Substitutions in a minibinder against an InaA family lipopolysaccharide kinase

The target is a lipopolysaccharide kinase InaA family protein from Aliarcobacter, possibly just one domain of it: MYTFFKKSKAQKSYEYALKINEFTPKPIGFIEFYKYGLLDESYFLSEKFDYNFTIREPLLDINFPNKNEILKSFAKFTFDLHQAGIFHFDYSPGNILIKEENNNFIFKIVDINRMKFFDLELDDRLKNFSKLWAKDDDLKIIIKEYAKFLKVDENELITRAINFSHKHKAKINLKKRLKGKKVVD

The starting minibinder is: MTEEEYQEVVDEAIQEAIERKRERDDDDDDDDSYPRIHTAPYDPDLSGYPFSPESLYLQPFRDD

The predicted pose of the binder on its target:
Amino acid sequence: MYTFFKKSKAQKSYEYALKINEFTPKPIGFIEFYKYGLLDESYFLSEKFDYNFTIREPLLDINFPNKNEILKSFAKFTFDLHQAGIFHFDYSPGNILIKEENNNFIFKIVDINRMKFFDLELDDRLKNFSKLWAKDDDLKIIIKEYAKFLKVDENELITRAINFSHKHKAKINLKKRLKGKKVVD
Amino acid sequence: MTEEEYQEVVDEAIQEAIERKRERDDDDDDDDSYPRIHTAPYDPDLSGYPFSPESLYLQPFRDD
């Protein structure tokens, strides 16, 4: 092992969860298994957040109940993450958990072991939405609301976010075509 | 949730992780198998600390 300070993914998850507080389910601990003196497997222990759906469901179903309100609330959640300097490297729909309570939506992120912490530039902020695989119309709703919190012109932000989204989709679809897998637009 | 209830839930989650690891090992006979374990102690002063029973979630990670 090249470094004595390399942390397991589970330990990273635990420490990052302590740092980001209410943005993620409460951390409880971690367990590291070794085989022949080498890290083999680890587990991150956390509160089982009792969520109703992920952001995937509103993004896939045009008729999802309260879709527009959920997408706007999601934009606010993401803005708060970014203002706290939190960059989630795998900001995909399955990692964004949503609990509905009395017409309020509580968001928590999971799969956090790869997060980075820094003052996000505008491009970092907008690129973070690309892994959602959101349709353009849904992404416009999200970015229009997000732009209000940044107090910048929404049209430029929407254009840039859509371009990043299309670039990501094109990159992944090219990889799938080279492997003979089904292409999704 | 009391401190004793908290510790029981944590201990059960630890045992579950050990059992999952044991079930997945192809060869379990010649290893120094005691895991490294860290859990948060019971702390009634933590904001949002649950006082009602809830299950823990175990997220597995494979070796890099």

Every structure and binding effect described here is predicted by computation, not measured.

The first variant, R20N with K21Y, is predicted to leave binding about the same. Both positions lie in the binder's helix. N20 still rests on target Y43, while Y21 keeps contact with target F33 and E41 and swaps a salt bridge to D40 for a hydrogen bond. That salt bridge seems replaceable. The starting design remains the running best.

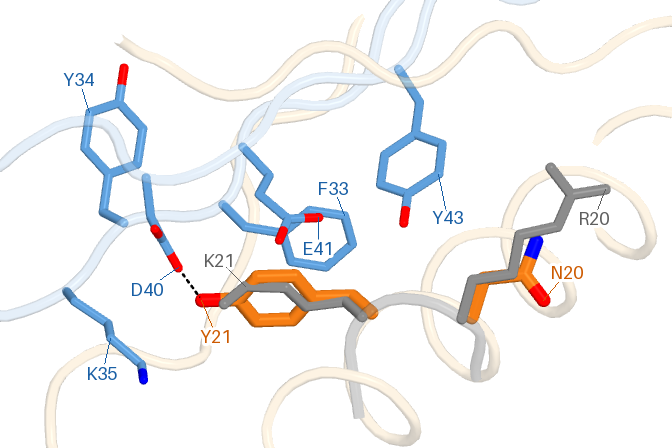
K21Y and R20N near target F33, D40, E41 and Y43, with old side chains gray, new ones orange and target residues blue. These views use one predicted model apiece and draw its polar contacts as dashes; only those that persist from model to model count as bonds in the text.

D27Y with R36A is predicted to diminish binding sharply. In the binder's first strand, A36 keeps the backbone hydrogen bond to target E32 but loses arginine's contacts with target Q11, F30 and the E32 side chain. Removing a long, positive side chain beside that glutamate may be costly, though D27Y, in a loop with little target contact, could contribute.

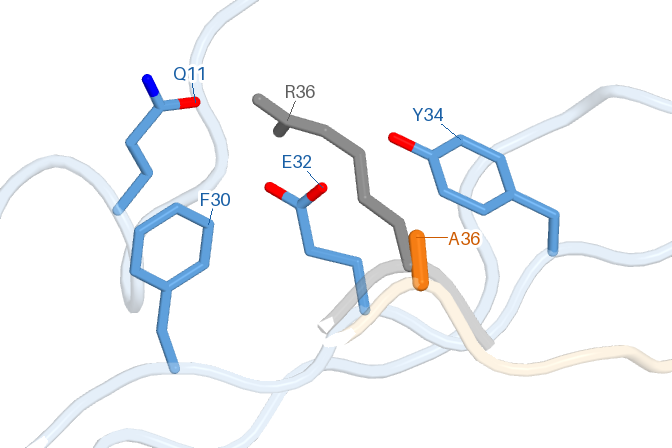
R36A beside target Q11, F30, E32 and Y34.

Predicted binding holds steady with K21R and Y49K. R21 stays against target F33 and forms salt bridges with both D40 and E41, while binder loop residue 49 lets go of target K26. The changes may offset each other, or neither may matter much.

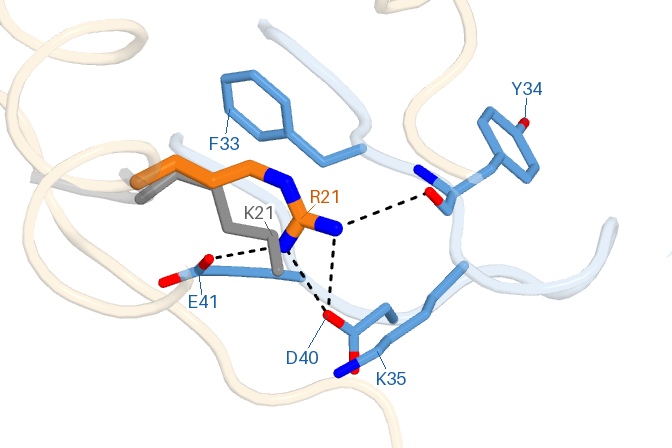
K21R with target F33, D40 and E41.

Combining K21G, D30P and E54D is predicted to diminish binding greatly. Glycine gives up the contact with target F33 that lysine, tyrosine and arginine all make, along with the bond to D40, and it tends to destabilize helices. That makes it a likelier cause than the two loop substitutions, which have little or no target contact.

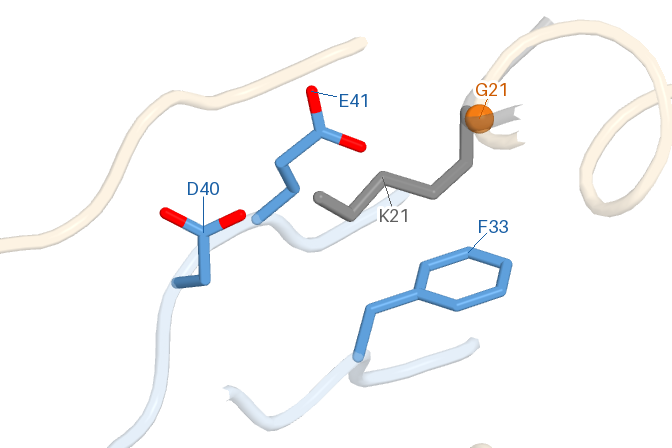
K21G facing target F33, D40 and E41.

R20K, R24Y and D31R together are predicted to diminish binding. K20 still lies on target Y43, but Y24 cannot keep the helix's salt bridge to target E41. In the binder's loop, R31 loses aspartate's contacts with target K35 and Y36. Poorer charge matching, at E41 or near K35, is a possible explanation.

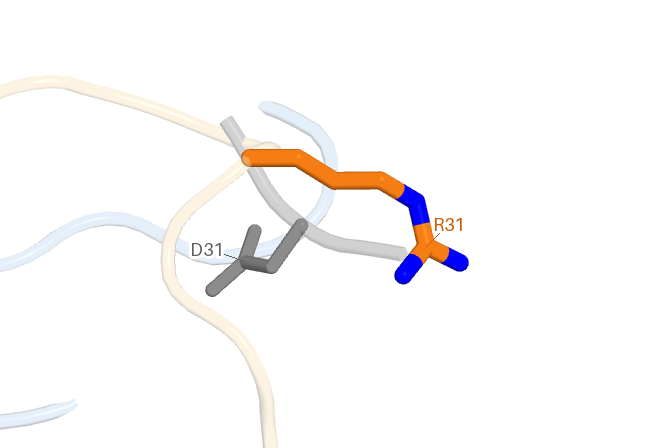
D31R, with the old binder laid onto the new pose and no target residue close enough to draw.

D27E with P60K makes no real difference to predicted binding. Binder E27 has no lasting target contact, and K60, in the second strand, leans on target Y43 as proline did. Lysine's hydrocarbon stem can apparently stand in for the ring.

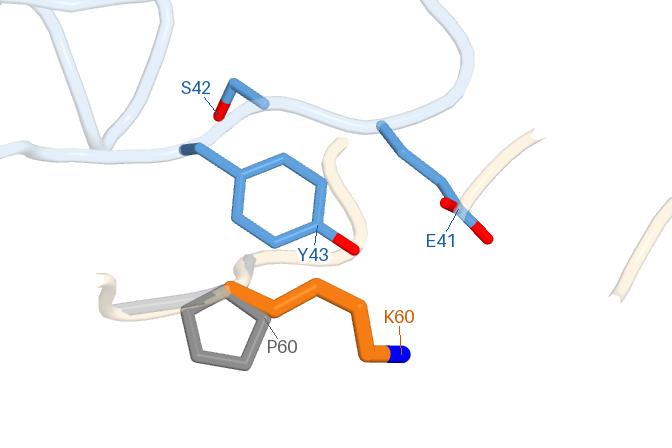
P60K alongside target E41, S42 and Y43.

The variant carrying Y49H, E54D and L58F is predicted to diminish binding. Binder H49 loses target K26, and D54 only grazes target K48. F58, in the second strand, still meets target Y43 and L45, but binder A17 and R20 come away from Y43. The larger ring may crowd this hydrophobic patch, although no substitution is isolated.

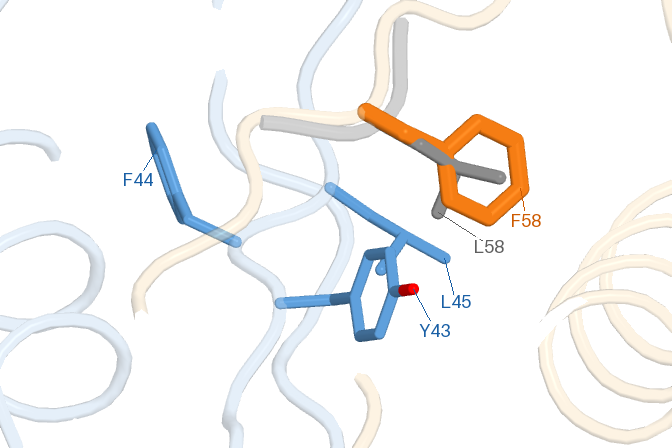
L58F against target Y43, F44 and L45.

Binding is predicted to diminish with L56K and Q59Y, both in the binder's second strand. K56 still touches target L45, and Y59 keeps its backbone hydrogen bond to target F44 while adding side-chain contact. The contacts do not explain the drop, though a charge beside hydrophobic L45 may be unfavorable.

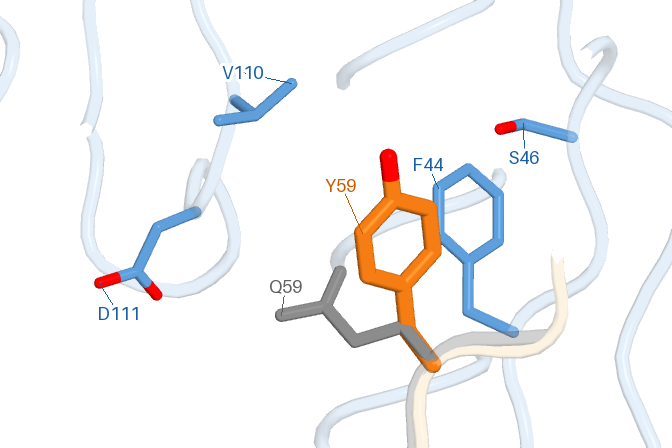
Q59Y near target F44, S46, V110 and D111.

D31P with L46D is predicted to boost binding. Binder L46 had no lasting target contact, whereas D46 forms a salt bridge from its loop to target K26. P31 gives up the contacts with target K35 and Y36, so those appear dispensable. The new charge pair is a plausible source of the gain, though proline may also help by stiffening its loop. This variant becomes the running best.

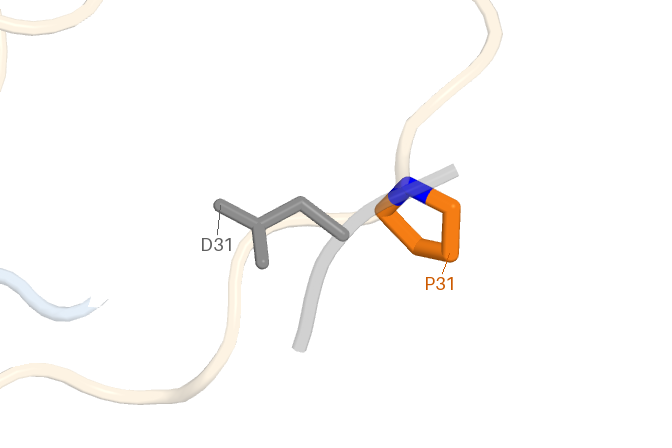
D31P, with the old binder superimposed on the new pose and no target residue near enough to show.

A17M, A40F and L56F together are predicted to diminish binding severely. The complex cannot be modelled with confidence, so the new contacts are unknown. Previously, binder A17 sat against target F33 and Y43, A40 bonded to the backbone of target I28, and L56 touched target L45. Each replacement is larger, so overcrowding is a reasonable guess.

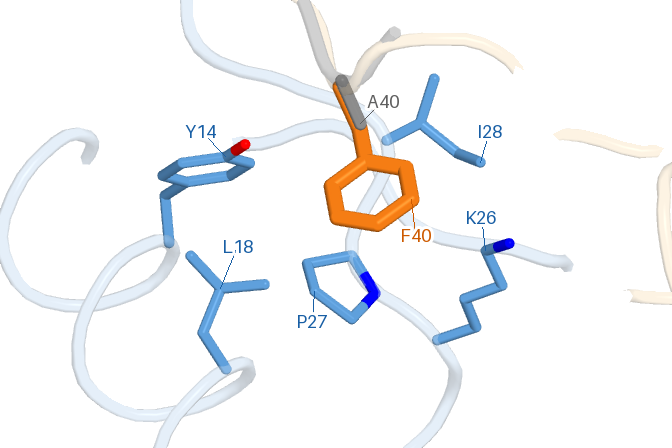
A40F among target Y14, L18, K26, P27 and I28.

With D27T, S33T and R36K, predicted binding is essentially unchanged. The two binder loop positions have little or no target contact. K36 retains the backbone bond to target E32, but loses the salt bridge and the contacts with Q11 and F30. Those particular contacts therefore cannot readily explain the result with alanine. Length or overall positive charge may be what counts, or D27Y may have caused that drop.

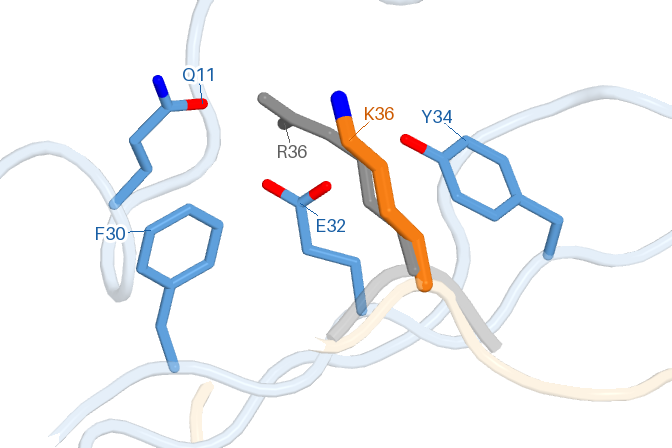
R36K next to target Q11, F30, E32 and Y34.

A13K with R20Q is predicted to leave binding much as it was. In the binder's helix, K13 only brushes target L45 and Q20 leaves target Y43. Binder A17 also loses its contacts, while V10 reaches target I28 and R24 hydrogen bonds to Y43. The helix seems able to trade contacts at little cost.

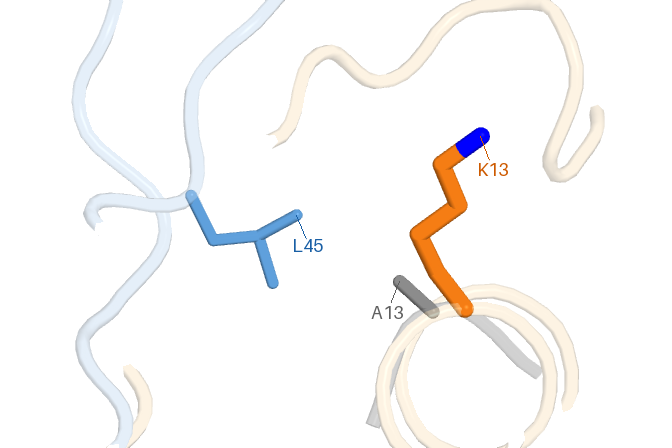
A13K near target L45.

H38P with D46W is predicted to diminish binding steeply. Binder H38, in the first strand, touched target Y14 and F30 and hydrogen bonded to Y14 and to the F30 backbone. P38 keeps only side-chain contact with F30, and since proline has no backbone NH, it probably disrupts the strand pairing. W46 also replaces the salt bridge to target K26 with simple packing, so both may contribute.

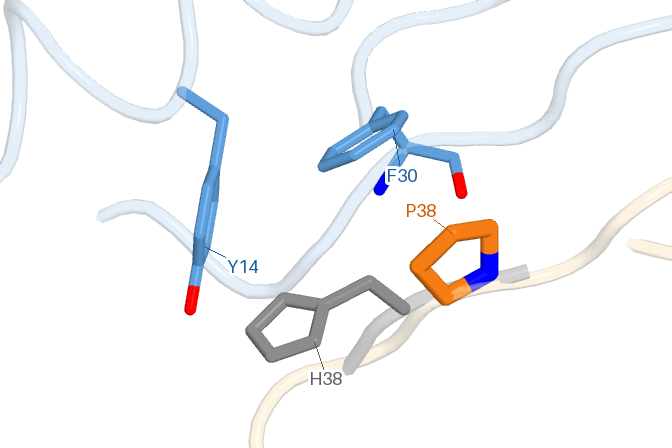
H38P beside target Y14 and F30.

F51A, Y57H and F61Y in combination are predicted to boost binding. In the binder's second strand, Y61 keeps phenylalanine's contacts with target K9, A10, N113 and the S42 backbone, and its hydroxyl adds a hydrogen bond to S13. H57 preserves the contacts with target S46 and K48. Position 51 has no lasting target contact before or after, but nearby binder S47 and P50 now reach target K26 and I28. Either the hydroxyl or a better-seated loop could explain the gain. All three substitutions join the running best.

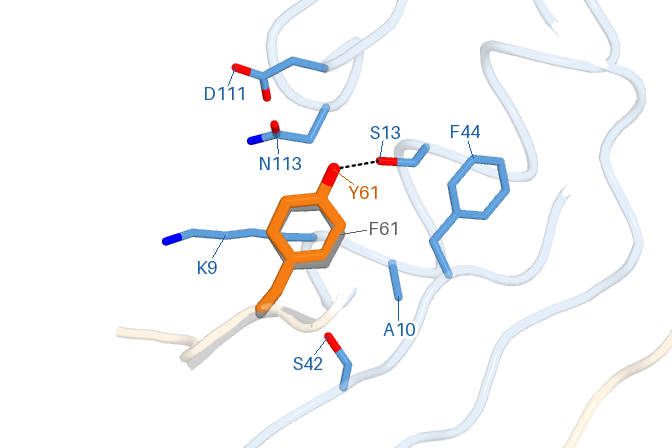
F61Y surrounded by target K9, A10, S13, S42, F44, D111 and N113.

A large predicted drop in binding follows I18K, L58S and Y61R, and the binder shifts position. R61 loses all of tyrosine's contacts, perhaps because a flexible, positive side chain fits poorly in an aromatic ring's place beside target K9. S58 keeps target Y43 but no longer reaches L45, while K18 still touches target F33. The second strand's losses are the likelier cause.

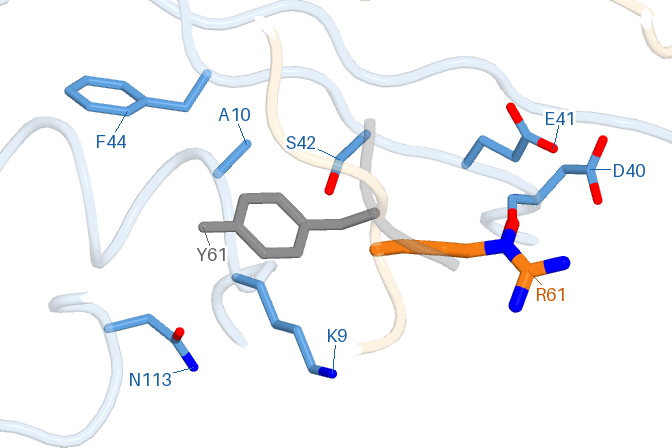
Y61R near target K9, A10, S42, F44 and N113.

A13K, Y34P and S55L are predicted to have little net effect on binding. K13 rests on target L45, and binder loop position 34 has no lasting target contact either way. L55 keeps serine's backbone hydrogen bond to target K48, which needs no particular side chain.

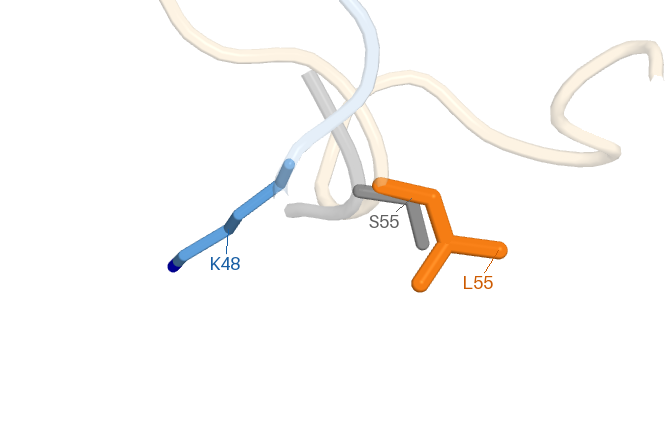
S55L next to target K48.

Predicted binding also stays level with H38E and A40Q. Binder E38 loses the hydrogen bond to target Y14 but, unlike proline, keeps contact with that ring and the backbone bond to F30. These seem to matter more than histidine itself. Q40 retains its backbone bond to target I28 and reaches Y14 and the P27 backbone, so there is room for a flexible side chain.

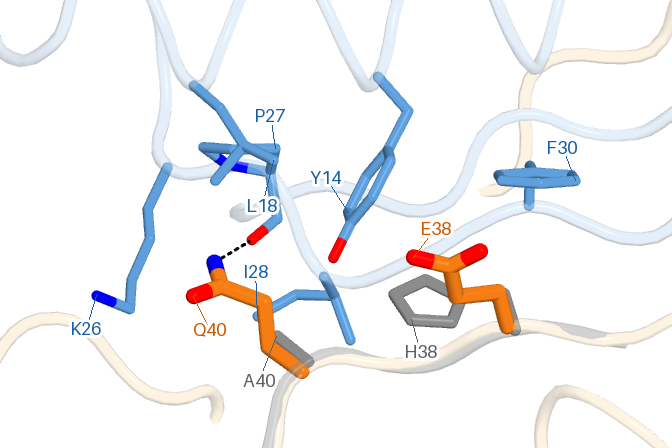
H38E and A40Q with target Y14, P27, I28 and F30.

P35Y, E54F and R62I leave predicted binding roughly where it was. Binder Y35 covers target I31 and F33 as proline did, and F54 only skims target K48. I62 loses a backbone bond to target K9 and settles against E41. These positions appear to accept bulky, uncharged side chains without benefiting from them.

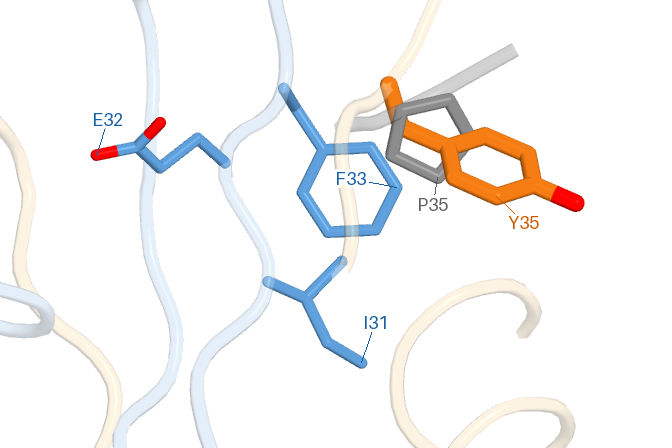
P35Y beside target I31, E32 and F33.

The best design overall carries D31P, L46D, F51A, Y57H and F61Y. It has a confidently modelled interface and is predicted to bind better than the starting design: MTEEEYQEVVDEAIQEAIERKRERDDDDDDPDSYPRIHTAPYDPDDSGYPASPESLHLQPYRDD

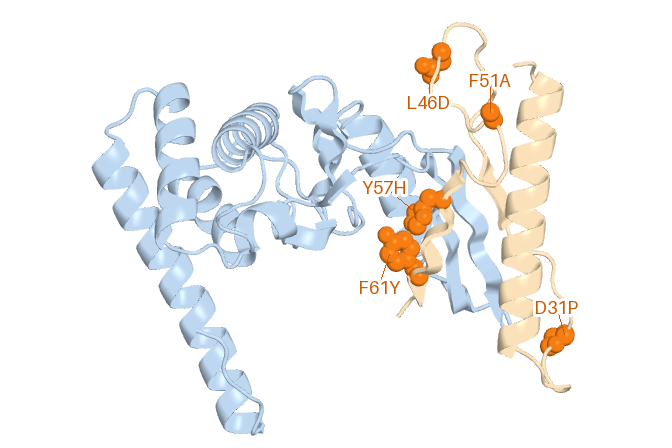
The whole final complex, with the target pale blue, the binder pale orange and side chains that differ from the start as orange spheres.

For this target, the predictions favor a binder that pairs backbone to backbone along two exposed strands. Binder positions 36, 38 and 40 meet target E32, F30 and I28, while 55, 57, 59, 61 and 63 run from target K48 to D40. Between them, binder I14, A17, I18, L56 and L58 cover the hydrophobic surface of target I31, F33, Y43 and L45.

The favored side chains are an aromatic at 61, with tyrosine able to reach target S13, leucine at 56 and 58, and alanine at 17. Aspartate suits 46, opposite target K26, and arginine suits 24, opposite E41. Arginine or lysine serves at 36, and 21 seems to need a side chain large enough to reach target F33. Positions 13, 20, 35, 55, 60 and 62 look tolerant.

The predictions argue against proline at 38, glycine at 21, alanine at 36, arginine at 61, and extra bulk or polarity at 56 and 58. Each of these substitutions came with others, so their individual effects remain inferences.